# Side-chain chemistry at a minibinder interface with a transglutaminase-like domain

A surface rich in lysine, arginine and aspartate poses a mixed problem for a binder, which must accommodate charges of both signs while finding something to pack against among long, flexible side chains. One such site lies on a transglutaminase-like domain-containing protein from Bacillota, the target of the 94-residue minibinder examined here. All structures and binding effects were computed and would need to be confirmed by experiment.

Target sequence: MKKIKQLANQFREAIEVAKEEREFYKDNAFRNFPIGCCGDTCDLLAQFLLDNDIETYYVRGTYRDGSFEDKQSHAWLLADNHIIIDITGDQFRYTPHLLNYNKSVYVGAENDFYRLFEVDSIDVYEGIAALGDGCQDRLNGLYRKIMRYI

Starting binder sequence: SKDSRKQFLKNLDFWKKEVKEVKKNPEKYSVEDLRFLRGNFLYFLKMYPSKELKEDIKSYRKEAKKLNLEDPKDVIKFLDLFEDFIKKGKEALQ

Co-folded model of the target and the binder:
């Protein structure tokens, strides 16, 4: 828990510094981090945790409001059975039906925000190199940029 | 959506300029830079806001992934592929 929280904070800070240094200006998603970045960020953070001997599961969830036909996806990591690790939850800070969730780094047990989502999948994370073709080039590039600020 | 399409067209204009600049002096760019560029091309294909070019996009993905970005000839082929997509993608959205 303590090491996971330290690493998650370190990684989130590195992303923010890289963004301020304009490392992401050519990346359509990450130049607006954390908005719309939850899935890619999970891949990158999970790689960082794996490099520090911490195994995680990639969780995909969907929020469905009966008054919306639209659905909202979100992704986060799980470690040690029940530890949620999420460094993009604050993308919803101006979203009232998602509780205006404003945690830039959350490491802990399931709270009311995560209970809003129906979990669609939970998959063991095996590294960027194990992902399907077409995403490794970009994710490796983003990871290198972030690692400059670790 | 209309906002999504509009933003995608702005991104195509950005990349038109970037690809043109890379083509002037491709040797200025490391293999890692070129791989990141290909990664963003593939991401851009995935995010295309229309089904009109579905088969063309499959072809672009397949061709881009075959190329060896350590080979200067393949770098040129890749940049030409990216420019072709930008042109065709803009036409299909306008």
């Amino acid at each position: 828990m303590k090491k996971i929280k330290q690493l998650a904070n370190q990684f989130r800070e590195a992303i923010e510094v890289a963004k301020e240094e304009r490392e992401f200006y050519k990346d359509n998603a990450f130049r607006n981090f954390p908005i719309g970045c939850c899935g890619d960020t999970c891949d990158l953070l999970a790689q960082f945790l794996l490099d520090n001997d911490i195994e995680t599961y990639y969780v995909r969830g969907t929020y469905r409001d009966g008054s919306f036909e639209d659905k909202q996806s979100h992704a986060w990591l799980l470690a040690d059975n029940h530890i949620i690790i999420d460094i993009t939850g604050d993308q919803f800070r101006y979203t009232p039906h998602l509780l205006n969730y404003n945690k830039s780094v959350y490491v802990g047990a399931e709270n009311d925000f995560y209970r809003l989502f129906e979990v669609d999948s939970i998959d063991v994370y095996e590294g960027i190199a194990a992902l399907g073709d077409g995403c490794q080039d970009r994710l490796n590039g983003l990871y290198r940029k972030i690692m400059r600020y670790i | 959506s209309k906002d999504s399409r509009k933003q995608f067209l702005k991104n195509l204009d950005f990349w038109k300029k970037e690809v043109k600049e890379v083509k002037k002096n491709p040797e200025k760019y490391s293999v890692e830079d070129l791989r990141f560029l290909r990664g963003n091309f593939l991401y851009f294909l995935k995010m295309y806001p229309s089904k009109e070019l579905k088969e063309d996009i499959k072809s672009y993905r397949k061709e881009a992934k075959k190329l060896n970005l350590e080979d200067p000839k393949d770098v040129i082929k890749f940049l030409d592929l990216f420019e072709d997509f930008i042109k065709k993608g803009k036409e299909a959205l306008q």

The site comprised two stretches of the target, Tyr25 to Arg31 and Asp133 to Lys145, each part loop and part helix. In the starting model, binder helix 1 lay against the first and helix 2 mainly against the second. A script chose the changes, and each trial was built on and compared with the best design so far, called the reference.

## Helix 2 against the target helix

The first trial made Phe36Met in the starting binder, replacing a ring that rested on target Arg138, Gly141, Leu142 and Lys145. The variant was predicted to bind the target worse and was set aside. It could not be placed on the target reliably. In this background, a flexible methionine may have been a poor substitute for a broad, rigid ring.

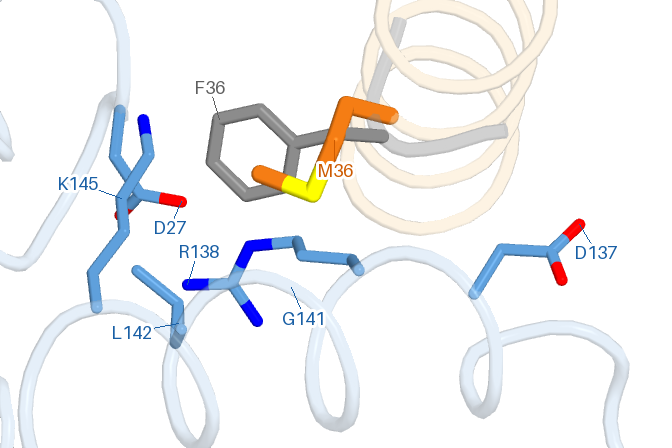
Phe36Met near target Arg138, Gly141, Leu142 and Lys145, with the old side chain in gray, the new one in orange and target residues in blue. Dashes in these pictures mark polar contacts in a single prediction; the text counts only contacts that most of the models share.

Arg35Lys changed a binder residue that packed against target Asp137. It strengthened predicted binding, and the variant became the reference. Lysine kept both the positive charge and the packing on Asp137, so the contacts did not explain the gain.

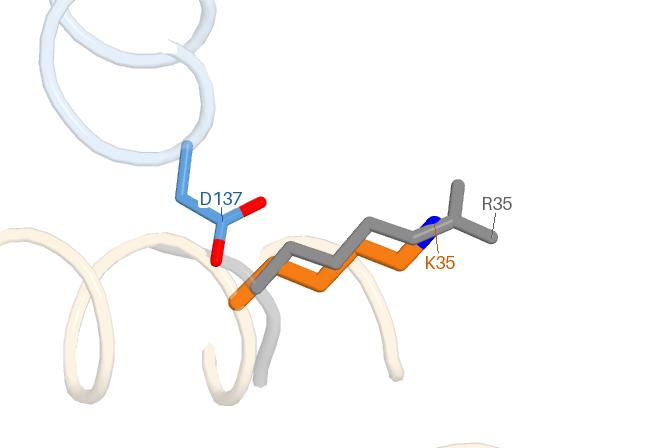
Arg35Lys beside target Asp137.

## Helix 1 and target Lys26

Binder Glu18 formed a salt bridge with Lys26 in a target loop, and the next trial made Glu18Tyr. This binder was a far weaker predicted hit than the reference and was dropped. No dependable model of the complex emerged. Tyrosine is bulkier and uncharged, so the lost pairing with Lys26 was the likely cause.

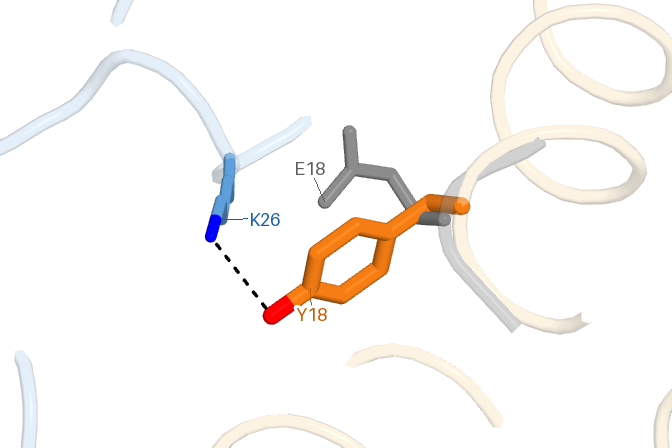
Glu18Tyr beside target Lys26.

One turn earlier in the helix, Phe14Arg replaced a binder ring that lay against the same target lysine. The variant was predicted to bind far worse and was not kept. Its position on the target was uncertain. A phenyl ring can pack along the hydrocarbon part of lysine, whereas arginine probably gave up that fit and brought two positive charges together.

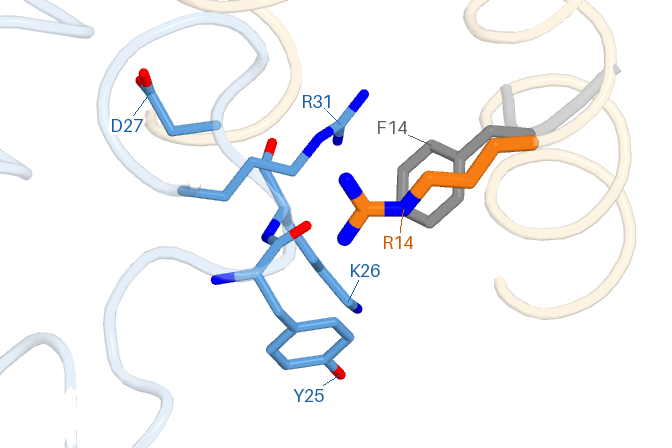
Phe14Arg, overlaid on the earlier design's pose, with target Tyr25, Lys26, Asp27 and Arg31.

## The middle of helix 2

Asn40Tyr enlarged a binder residue that only grazed target Lys26, Asp27, Asn28 and Arg138. The change greatly weakened predicted binding, and the reference stood. The variant had no well-defined binding arrangement. Position 40 lay where the two target stretches met, and there was probably too little room there for an aromatic ring.

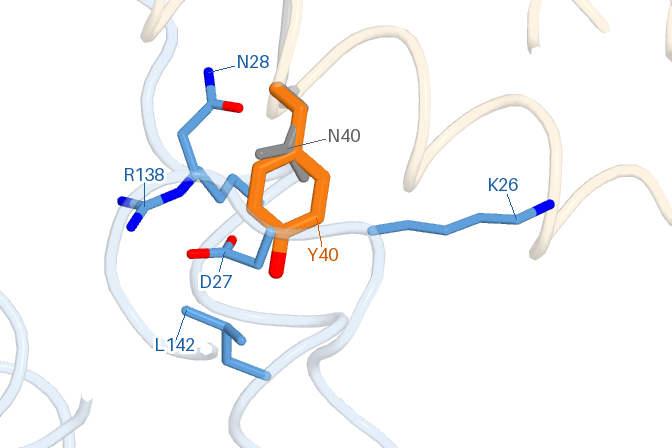
Asn40Tyr, overlaid on the earlier design's pose, with target Lys26, Asp27, Asn28 and Arg138.

Phe36Asn returned to the binder ring that covered target Arg138, Gly141, Leu142 and Lys145. The resulting binder was computed to be a much weaker hit than the reference and was discarded. Its contacts could not be assigned with confidence. A small polar amide presumably could not cover the nonpolar patch formed by glycine, leucine and the stems of the basic side chains.

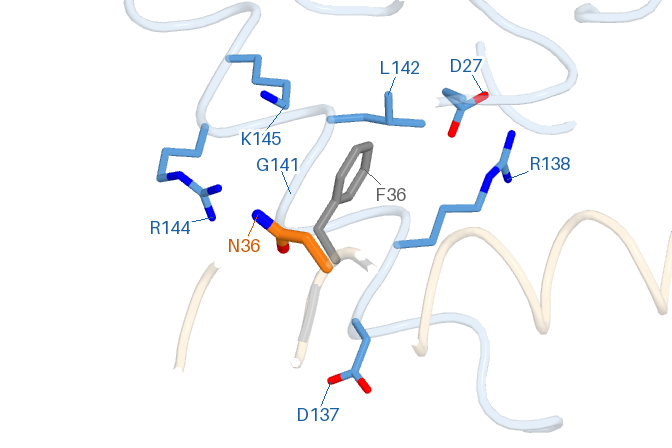
Phe36Asn, overlaid on the earlier design's pose, with target Arg138, Gly141, Leu142 and Lys145.

Gly39Ser added a side chain where the binder made only glancing contact with target Asp137 and Arg138. The variant was predicted to bind far worse, so glycine stayed. No reliable complex was obtained. Glycine lets helices approach closely, and even a serine may have been enough to hold these two apart.

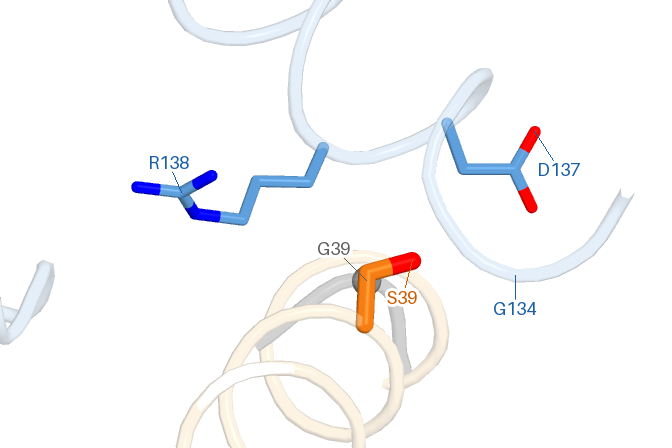
Gly39Ser near target Gly134, Asp137 and Arg138.

## Around target Asp133 and Asp137

In binder helix 3, Arg61Gly removed a side chain that hydrogen-bonded to the backbone of target Asp133. The change strengthened predicted binding and was carried forward with Lys35. Gly61 made no persistent contact with the target, but elsewhere binder Asn11 gained packing on target Asn28, and binder Phe14 on target Tyr25. Losing the arginine may have let the binder settle more closely along helix 1.

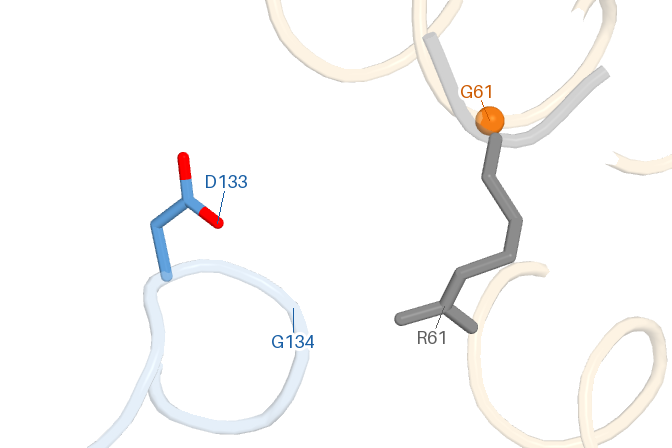
Arg61Gly near target Asp133 and Gly134.

Lys35Arg then restored the starting residue where the binder's lysine lay against target Asp137. This binder was a comparable predicted hit to the reference, which was retained. Arginine packed on Asp137 as lysine had. The earlier preference for lysine therefore seemed to depend on the rest of the sequence.

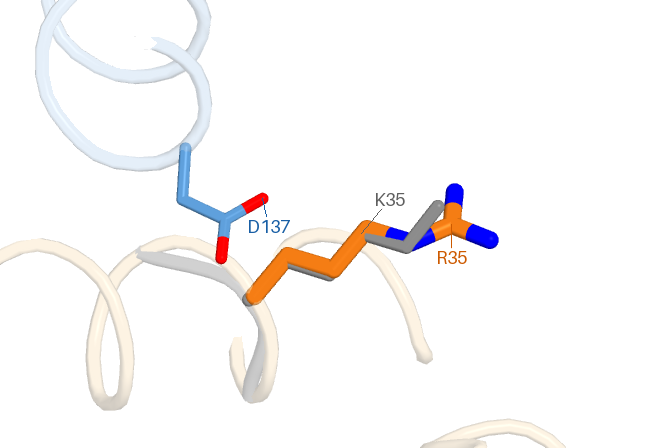
Lys35Arg beside target Asp137.

## Across helices 1 and 2

The next trial combined Asn11Asp and Asp33Ala. Binder Asn11 had packed on target Asn28 and hydrogen-bonded to target Arg31, while binder Asp33 had only brushed target Arg144. The double variant was predicted to bind far worse, and neither change was kept. It yielded no trustworthy placement. Aspartate lacks the hydrogen-bond donor of asparagine, and alanine removed a negative charge near Arg144; either could have mattered, and the trial did not separate them.

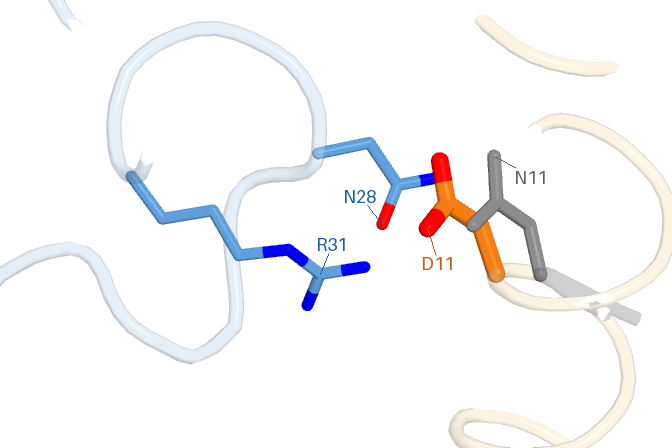
Asn11Asp, overlaid on the earlier design's pose, with target Asn28 and Arg31.

Lys35Tyr and Phe44Leu were also tested together, both in binder helix 2. The lysine had packed on target Asp137, and the phenylalanine had been in marginal contact with target Asn28. The pair strengthened predicted binding and joined Gly61 in the reference. Tyr35 still packed on Asp137, and Leu44 still only skimmed Asn28, so the contacts showed neither why the variant improved nor which change was responsible.

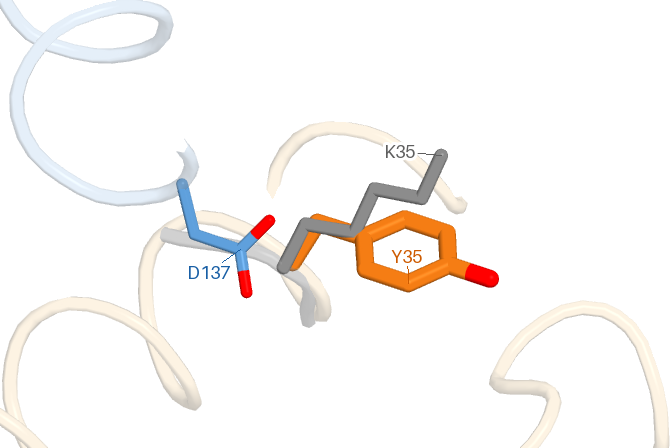
Lys35Tyr beside target Asp137.

Glu18Lys reversed the charge of the binder residue that formed the salt bridge with target Lys26. This binder was a far weaker predicted hit than the reference and was rejected. Its bound geometry was unresolved. Repulsion between the lysines was plausible, but the large loss with neutral tyrosine suggested that the missing negative charge was itself costly.

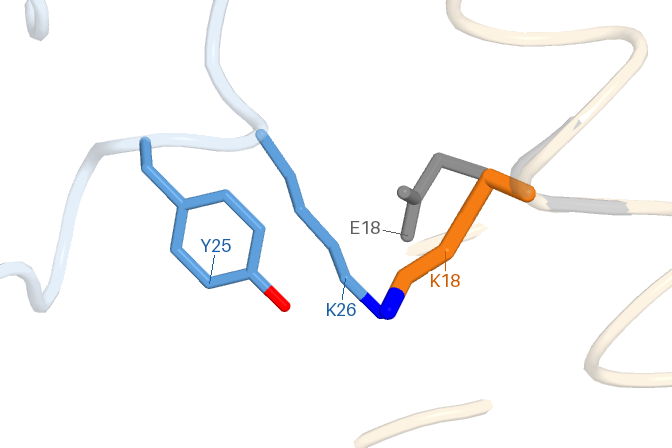
Glu18Lys, overlaid on the earlier design's pose, with target Tyr25 and Lys26.

## The first turns of helix 2

Glu32Asp shortened an acidic binder side chain that rested against target Arg144. The variant was predicted to bind about as well, and Glu32 was kept. Asp32 preserved the packing and added a salt bridge and a backbone hydrogen bond with Arg144. These brought no clear benefit, perhaps because polar groups must give up contacts with water in order to pair.

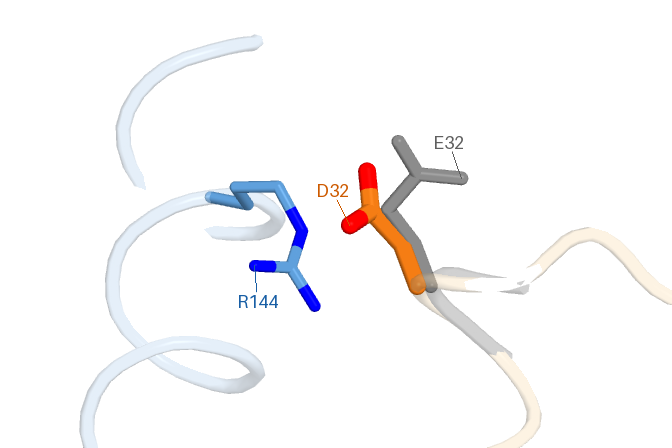
Glu32Asp beside target Arg144.

Phe36Lys put a charged chain in place of the binder ring seated on target Arg138, Gly141, Leu142 and Lys145. It sharply weakened predicted binding and was not adopted. The modelling gave no convincing complex. Lysine probably covered the nonpolar patch poorly while placing a positive charge between Arg138 and Lys145.

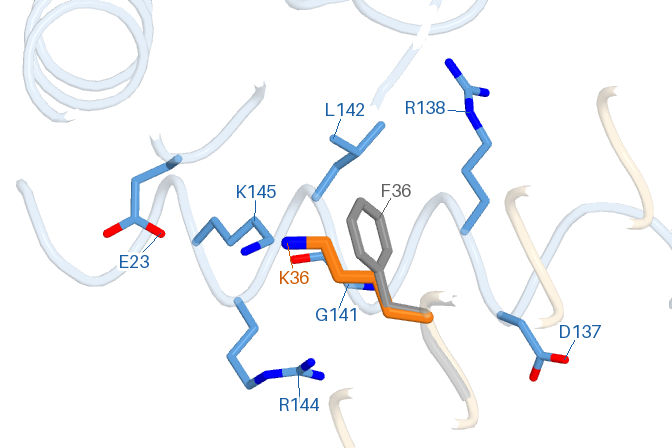
Phe36Lys, overlaid on the earlier design's pose, with target Arg138, Gly141, Leu142 and Lys145.

Phe36Met was tried again, now in a binder carrying Tyr35, Leu44 and Gly61, with the ring on the same target patch. This binder was computed to be a comparable hit to the reference, which kept Phe36. Met36 packed on target Gly141, Leu142 and Lys145, and on Asp27 in place of Arg138. Binder Trp15 also gained packing and a hydrogen bond with target Asn28, and binder Glu18 gained packing on target Lys26. Methionine, being nonpolar, could apparently stand in for the ring in this background, although it had fallen short in the starting one.

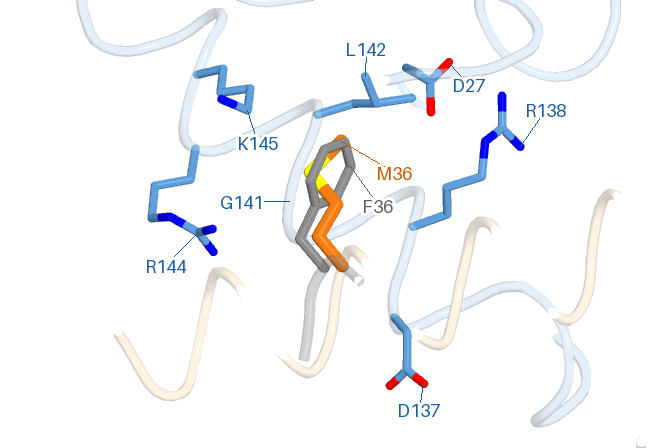
Phe36Met near target Asp27, Arg138, Gly141, Leu142 and Lys145.

Tyr35Lys replaced the binder tyrosine that lay on target Asp137, leaving Leu44 and Gly61 in place. The variant was predicted to bind the target better and became the reference. Lys35 packed on Asp137, binder Trp15 gained packing and a hydrogen bond with target Asn28, and binder Phe36 reached target Asp27. A positive charge may have suited Asp137 better than a phenol ring, although no salt bridge was modelled. This variant differed from the earlier Lys35 and Gly61 reference only by Phe44Leu, which pointed to the leucine as the source of the gain in the paired trial.

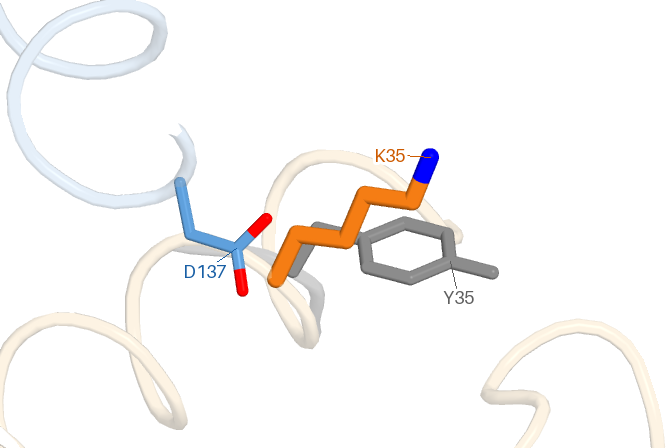
Tyr35Lys beside target Asp137.

## The whole interface

The best design of the series carried Arg35Lys, Phe44Leu and Arg61Gly. It was predicted to bind far better than the starting design, and its interface was modelled with confidence.

Final binder sequence: SKDSRKQFLKNLDFWKKEVKEVKKNPEKYSVEDLKFLRGNFLYLLKMYPSKELKEDIKSYGKEAKKLNLEDPKDVIKFLDLFEDFIKKGKEALQ

In this model, binder Asn40 hydrogen-bonded to the target loop at Lys26, Asp27 and Asn28, offering a further reason why tyrosine may have fitted poorly there. Target Asn28 also formed hydrogen bonds with binder Asn11 and Trp15 and packed against binder Tyr43 and Leu44. Binder Phe14 now rested on target Tyr25, and helix 3 met the target through a salt bridge from binder Lys65 to target Asp133.

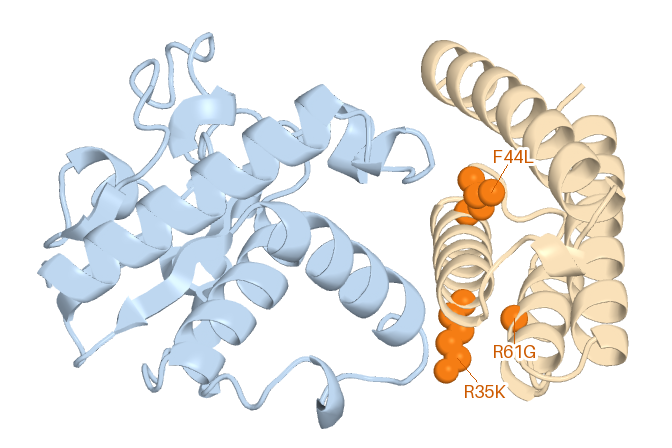
The final complex, with the target in pale blue, the binder in pale orange and the side chains that differ from the start as orange spheres.

For this target, the predictions favored a binder with a large nonpolar side chain at position 36, most dependably phenylalanine, over the patch around target Gly141 and Leu142. They favored an acid at position 18 to pair with target Lys26, a ring at 14 beside target Tyr25 and Lys26, glycine at 39 and a compact polar amide at 40. Lysine at 35, leucine at 44 and glycine at 61 were preferred, although arginine matched lysine at 35 in one background, and either acid served at 32. The salt bridge from binder Arg38 to target Asp137 and the packing of binder Trp15, Leu42 and Tyr43 appeared in both the starting and final models, but these residues were never varied.

The predictions disfavored asparagine or lysine at binder position 36, positive charge at 14 or 18, loss of the acid at 18, and Asn11Asp combined with Asp33Ala. They also disfavored added bulk at 39 and 40, where light contact with the target did not mean there was room for a larger side chain.